# Fitting a nanobody to a DUF952 protein

A valine stands out among the alanines of a surface helix, with charged residues on either side. This is the site a nanobody faces on its target, a DUF952 domain-containing protein from Brevundimonas.

Target sequence: MSAATAFKIIAADEWAAARVAGAYDGSAVDRADGYIHLSTTEQLAETARRHYAGRNDLRLLEVELALLGETVVWEAARGGALFPHIYGSLPTTAVVSEQVMTVSSAGEMTLGAEG

Starting nanobody: QVQLVESGGGLVQPGGSLRLSCAASGFTDNEYSNYAMGWFRQAPGQGLEAVAAINVSGGYTYYADSVKGRFTISRDNSKNTLYLQMNSLRAEDTAVYYCAANGVNTKGPGPLADYWGQGTLVTVSS

Folding the sequences together gives this model.
């Protein structure tokens, strides 16, 4: 099962470094887990609430999964749902849009705030 | 005018070490701390290769596979300076090394970096 795109929540300053490098090697959590975590549209709000509450320094990246080929693997995770994972780096050329993202202390995400 | 100036290049034998510095000037107060930084290199007849990158805080770093374990990127935001410690140097590390800066608020795919230095030559030879 695959969607055309999936989403990466990323720290803005990590994304700035990834743009210099042309690729993103993953957050500390991603690297500890061995793959880069992505979320579908339907999974995004809970990911933001669970892991990013209180952050105002984020970007939401839309990733074209076809550009990643076999490095994307859909795996069951928390709750049994399939999540897309990147085994390898995320090339910046696979990112098709980005938005400013804020998550309140209560866990509510807001997209497209100035920025 | 923002300027990035590299220094510390030179001639070194294989297995040796060099430390490159990149001094940033022309930023207003604390503005350097809004920039992710990186090192690129270009060997004769080759394209640009991203060598290493570091985010604003230093908590995220990237290294090309060819330099992992040998090179360390770091920064000192109080001195507006970026560093590259290069250990266990090899002939294939011979290149001009460039410092580059990219703003946290720069959006979308675009040029690789907002600002570039003029480069410093590193030659690794017996």

Every structure here is modelled, and every verdict on binding is computed from it rather than measured. Residues are numbered sequentially along each chain, not by an antibody scheme.

The target helix carries Asp13, Ala16, Ala17, Arg19, Val20 and Ala21, and meets the nanobody's framework and its three binding loops, CDR1 to CDR3. Each mutant is made from the best design so far and compared with it, and edits carry forward only where stated.

## Mutant 1

What does Y60L + V104Y do?

Prediction: The mutant is far less likely to bind, by the model. In CDR2, Tyr60 lies against target Glu14, Ala17, Tyr24 and Arg31 and hydrogen-bonds to the Asp25 backbone, while CDR3's Val104 touches target Ala12 and Asp13. The mutant cannot be placed reliably. Leucine lacks tyrosine's ring and hydroxyl, but either edit could be responsible.

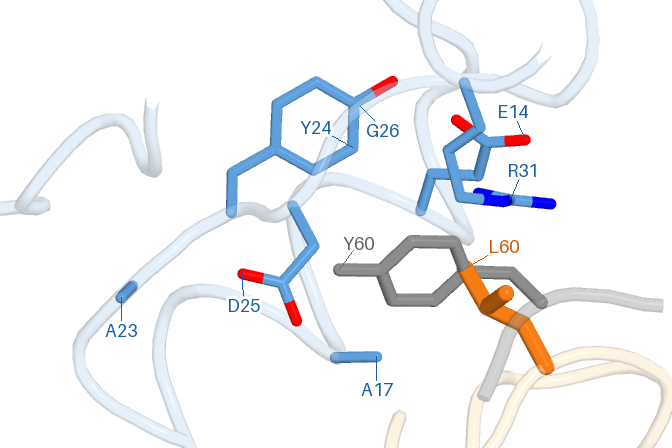
Y60L, with the old side chain gray, the new one orange, and target residues including Glu14, Tyr24 and Arg31 blue. Only one of the repeated predictions is pictured each time, with dashes for its possible hydrogen bonds; the discussion ignores those that don't recur across predictions.

## Mutant 2

How does CDR2 respond to V56Y + Y60H + Y62V?

Prediction: Binding is expected to be much weaker. Beforehand, binder Val56 touches target Asp13, and binder Tyr62 rests on target Ala21 and Asp25. No dependable complex emerges afterwards, perhaps because two broad tyrosine surfaces shrink at once.

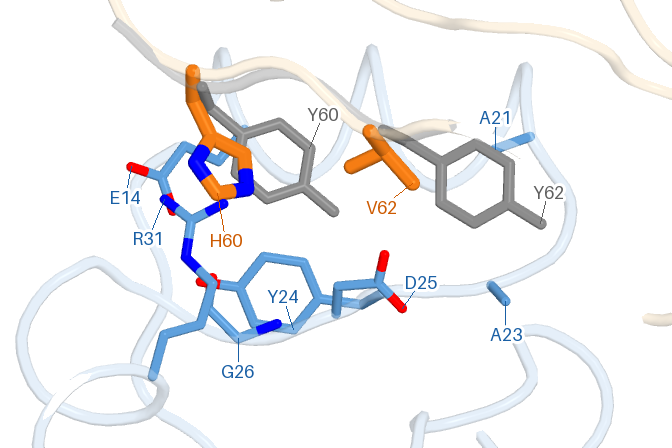
Y60H + Y62V laid onto the earlier pose, near target Ala21, Tyr24 and Asp25.

## Mutant 3

What follows from I54P + Y62R in CDR2?

Prediction: The pair is predicted to bind far more weakly. Binder Arg62 forms a salt bridge with target Asp25 in place of the tyrosine's packing, while position 54 stays peripheral. The nanobody shifts, gaining some contacts and losing others along the helix alanines. An exposed charge pair may not repay the lost ring, and proline may strain the backbone.

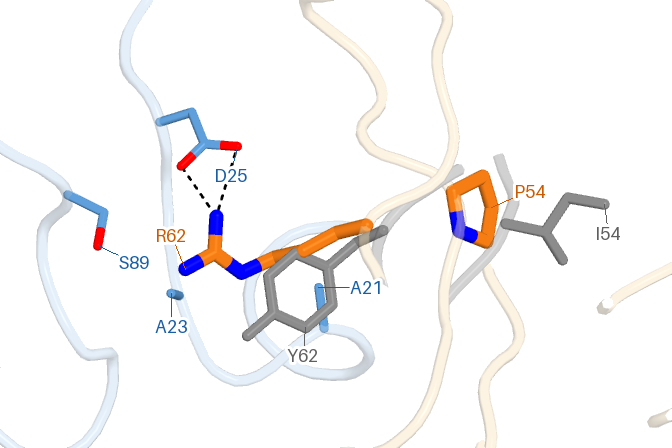
I54P + Y62R near target Ala21 and Asp25, with the old binder laid onto the new pose.

## Mutant 4

How does K107G in CDR3 fare?

Prediction: The model makes binding far less likely. Binder Lys107 leans on the target's terminal Gly115, whereas the new glycine only grazes target Glu98. That modest change hardly explains the size of the drop, though glycine may also loosen the loop.

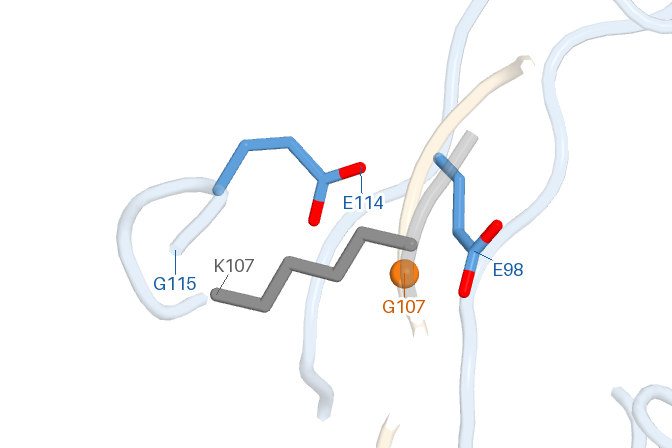
K107G with target Glu98, Glu114 and Gly115.

## Mutant 5

What happens when G103L adds a side chain to CDR3?

Prediction: This mutant is predicted to bind more weakly. Its backbone hydrogen bond to target Arg19 survives, and binder Val104 gains contact with target Ala16, so the contacts offer no clear cause. The loop may prefer a bend that glycine makes easily.

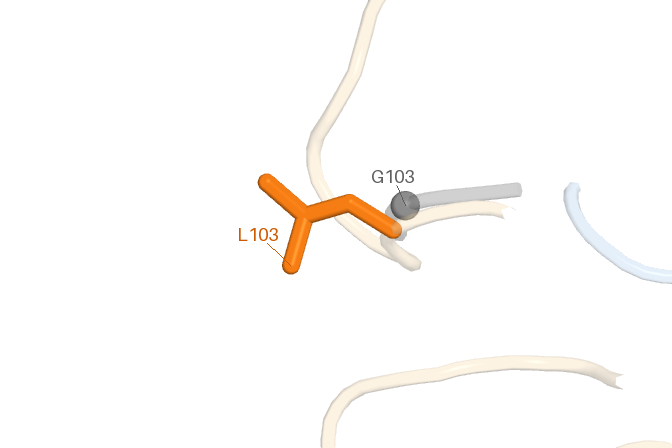
G103L, with no target residue close enough to draw.

## Mutant 6

What about A53Y in CDR2?

Prediction: Modelled binding becomes much weaker. The methyl group of binder Ala53 fits against target Ala17 and Val20, and with tyrosine there the model finds no convincing arrangement. A ring probably has no room so close to the helix.

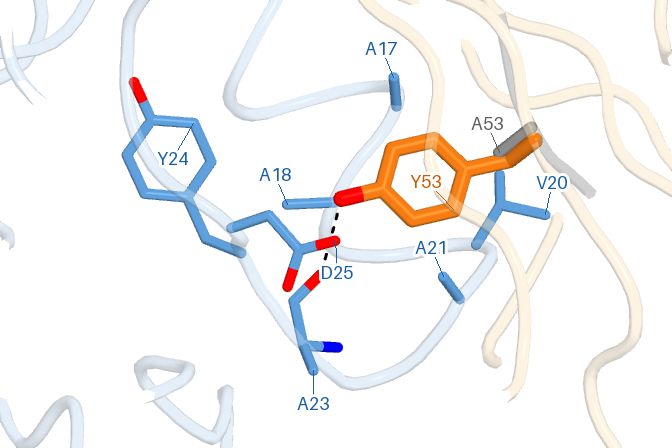
A53Y beside target Ala17, Val20 and Ala21.

## Mutant 7

How does A36S + V56A + V104L compare?

Prediction: It is less likely to bind, by the model. In CDR1, Ser36 keeps alanine's packing against target Ala16 and Ala17 and adds hydrogen bonds to the helix backbone. However, binder Ala56 scarcely reaches target Asp13, and binder Leu104 loses a backbone bond to target Arg59. The three effects cannot be separated.

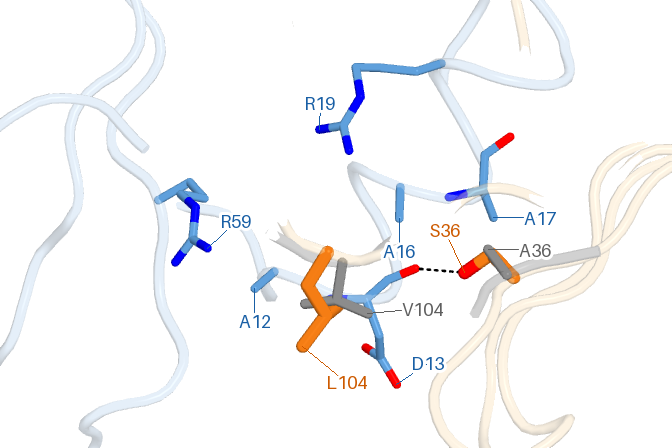
A36S + V104L among target Asp13, Ala16, Ala17 and Arg59.

## Mutant 8

What is the effect of A36K + A53M?

Prediction: Far weaker binding is expected. Both binder alanines sit directly on the helix around target Ala17, and the mutant has no trustworthy placement. Long side chains plausibly hold the surfaces apart, as suspected for A53Y.

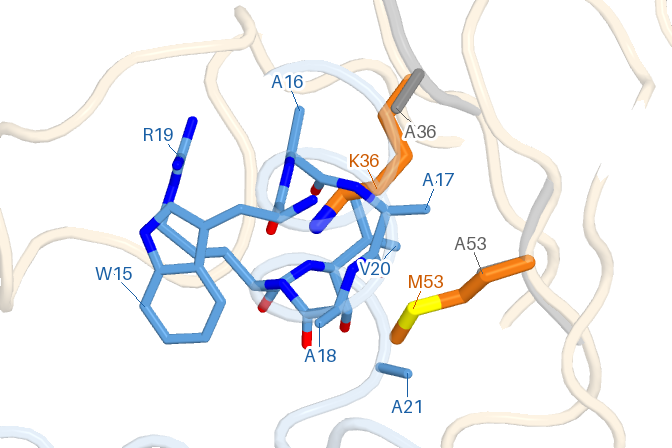
A36K + A53M laid onto the earlier pose, against target Ala16, Ala17 and Val20.

## Mutant 9

Where does L112I in CDR3 lead?

Prediction: The mutant is predicted to bind more tightly and becomes the best design so far. Leucine and isoleucine both merely brush target Arg19 and Val20, so the contacts leave the gain unexplained.

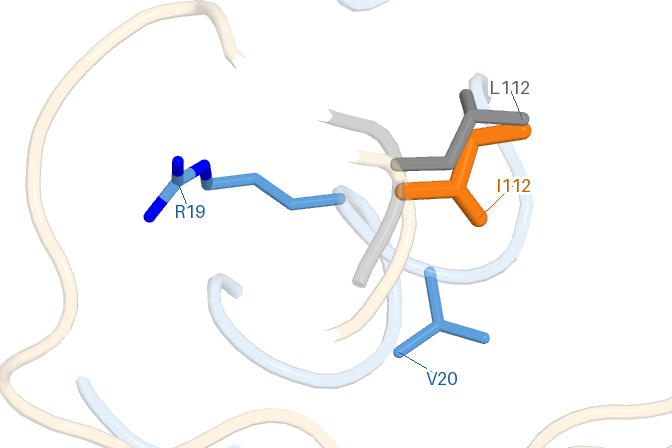
L112I near target Arg19 and Val20.

## Mutant 10

What comes of Y60I + T61Q + T106E?

Prediction: Binding is much less likely, by the model, and no reliable complex forms. Binder Thr61 and Thr106 use their backbones to bond to target Arg31 and Arg19, respectively, which other residues could in principle do. That makes the loss of binder Tyr60 a likely, though unproven, cause.

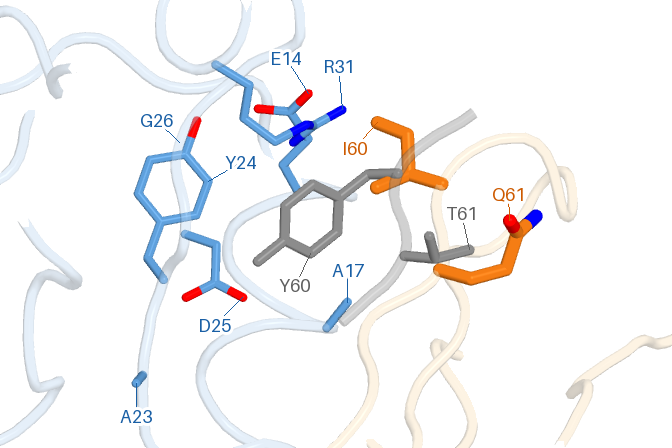
Y60I + T61Q with target Glu14, Tyr24 and Arg31.

## Mutant 11

How does G38N + V104I + G108R perform?

Prediction: It is predicted to bind more weakly. In CDR1, Asn38 reaches target Val20 and the Ala17 backbone, where glycine hardly makes contact. Binder Ile104 trades target Ala12 for Ala16, and binder position 108 stays marginal. Meanwhile, binder Tyr60 and Thr61 let go of target Arg31, which may outweigh the added contacts.

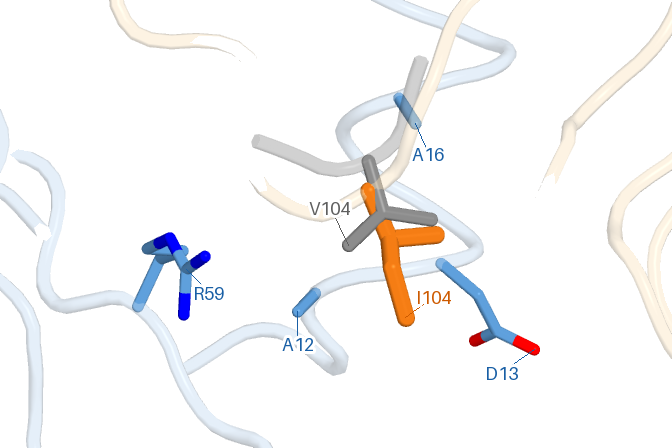
V104I with target Ala12, Asp13, Ala16 and Arg59.

## Mutant 12

What does shortening two CDR2 side chains with N55S + V56A do?

Prediction: The model finds binding more likely, and both edits carry forward. Binder Ser55 touches target Asp13 without asparagine's hydrogen bond, but binder Ala56 and Ser57 now bond to that aspartate through their backbones, and the Ser57 side chain joins in. Smaller residues seem to let the loop close around the carboxylate. Binder Tyr62 also picks up target Ala23.

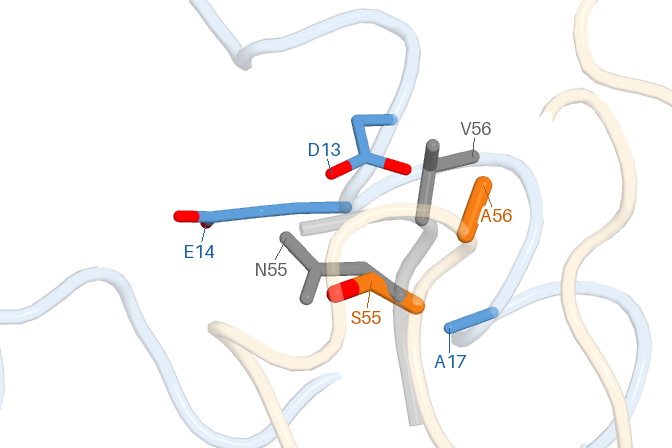
N55S + V56A near target Asp13, Glu14 and Ala17.

## Mutant 13

And G38L + T61Q + Y62I?

Prediction: Computed binding is far weaker, with no credible docking. The edits remove the binder ring that covers target Ala21, Ala23 and Asp25, add bulk near target Val20, and alter the residue bonded to target Arg31. Lost packing and crowding are both plausible.

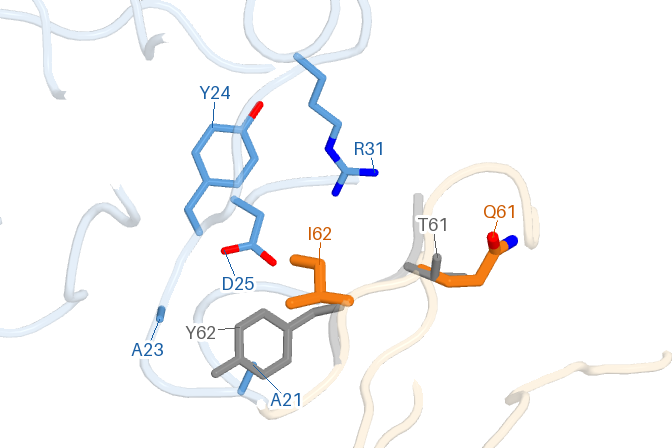
T61Q + Y62I laid onto the earlier pose, near target Ala21, Asp25 and Arg31.

## Mutant 14

How does CDR3 take N102L + I112L + A113L?

Prediction: The mutant is predicted to bind more tightly, so all three edits stay, undoing L112I. Binder Leu102 gives up asparagine's bond to the target Ala16 backbone and lies against target Arg19 and Val20. Binder Leu113 newly reaches that valine, while Leu112 makes no lasting contact. Burying the valine among nonpolar side chains probably helps, though no edit can take sole credit.

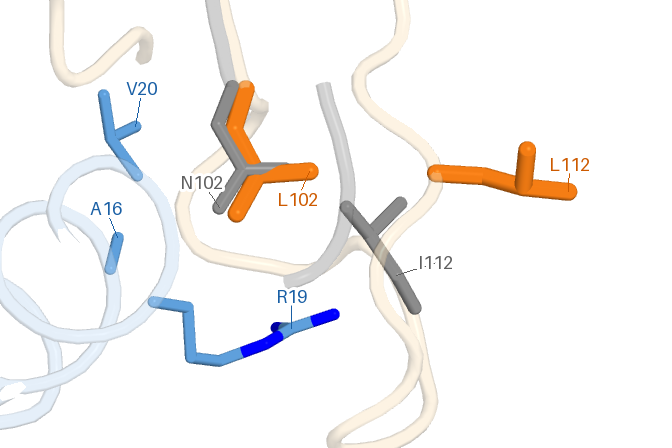
N102L + I112L with target Ala16, Arg19 and Val20.

## Mutant 15

What results from S57G + L102G + V104I?

Prediction: Weaker binding is expected. Binder Gly57 loses serine's hydrogen bonds to target Asp13, and its neighbours Ser55 and Ala56 lose theirs too. Binder Gly102 only skims target Val20. Fresh contacts from binder Ile104 and Leu112 to target Ala16 apparently do not compensate.

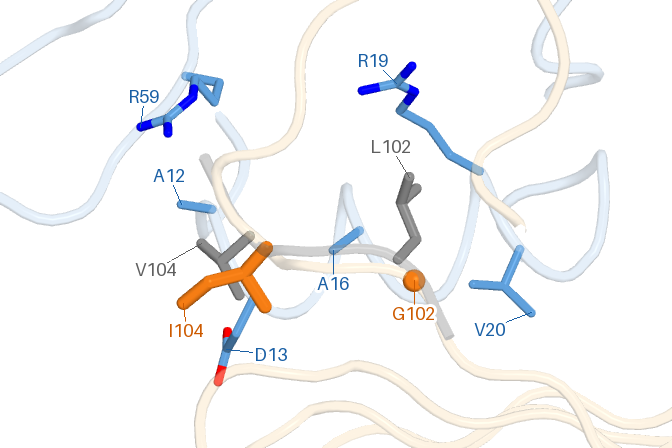
L102G + V104I with target Asp13, Ala16, Arg19 and Val20.

## Mutant 16

How does A36Y + Y60F turn out?

Prediction: It is far less likely to bind, by the model, which cannot settle on a complex. Binder Phe60 keeps the ring but lacks the hydroxyl that presumably bonds to the target Asp25 backbone. Binder Tyr36 may also collide with target Ala16 and Ala17, so the hydroxyl's own worth remains unknown.

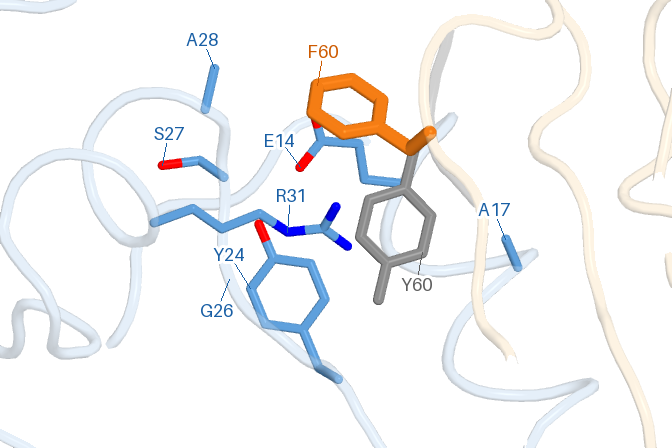
Y60F laid onto the earlier pose, among target Glu14, Tyr24 and Arg31.

## Mutant 17

What does L102W + P109Y do in CDR3?

Prediction: The pair is predicted to bind much more weakly. Binder Trp102 keeps target Val20 and gains Ala16 and Ala17, but drops leucine's contact with target Arg19. Binder Tyr109 makes only glancing contacts, where proline has no steady ones. The contacts alone do not explain so large a fall; extra bulk or the loss of proline's stiffness may reshape the loop.

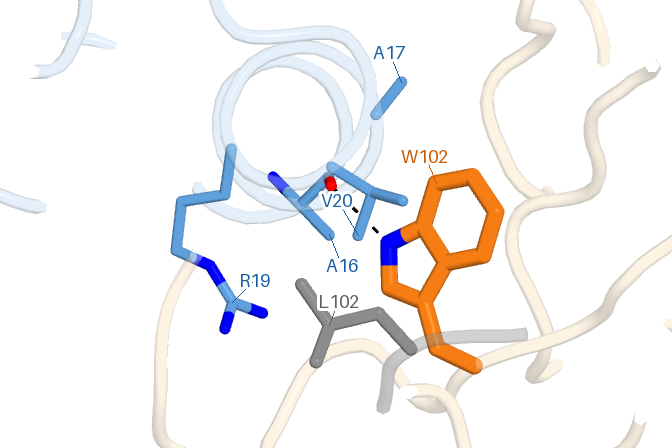
L102W against target Ala16, Ala17, Arg19 and Val20.

## What does this target want from a binder?

The best design overall is mutant 14, which differs from the start by N55S + V56A + N102L + A113L. It is predicted to bind far more tightly than the start, with a confidently modelled interface.

Final nanobody: QVQLVESGGGLVQPGGSLRLSCAASGFTDNEYSNYAMGWFRQAPGQGLEAVAAISASGGYTYYADSVKGRFTISRDNSKNTLYLQMNSLRAEDTAVYYCAALGVNTKGPGPLLDYWGQGTLVTVSS

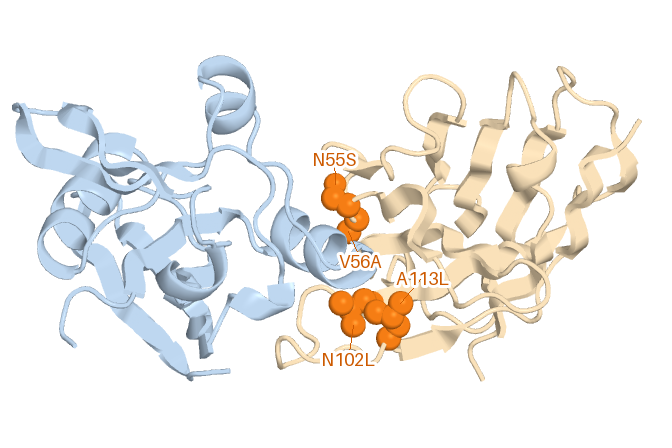
The whole final complex, with the target pale blue, the binder pale orange and side chains that differ from the start as orange spheres.

The predictions favor nonpolar cover for target Val20, supplied by binder Phe40, Ala53, Leu102 and Leu113, with small side chains at binder positions 36 and 53 where the helix comes closest. Around target Asp13 they favor a compact loop of hydrogen-bond donors, here binder Ser55, Ala56 and Ser57. They also favor keeping binder Tyr60 and Tyr62 against the helix and the loop after it: every mutant replacing either fares far worse, although neither is edited alone.

In CDR3, the predictions favor retaining Gly103 and Lys107, in the stretch that hydrogen-bonds to target Arg19 and Arg59. They argue against bulky residues facing the helix alanines, against glycine in place of contacting side chains, and against trusting an added salt bridge or hydrogen bond when the surrounding fit is disturbed.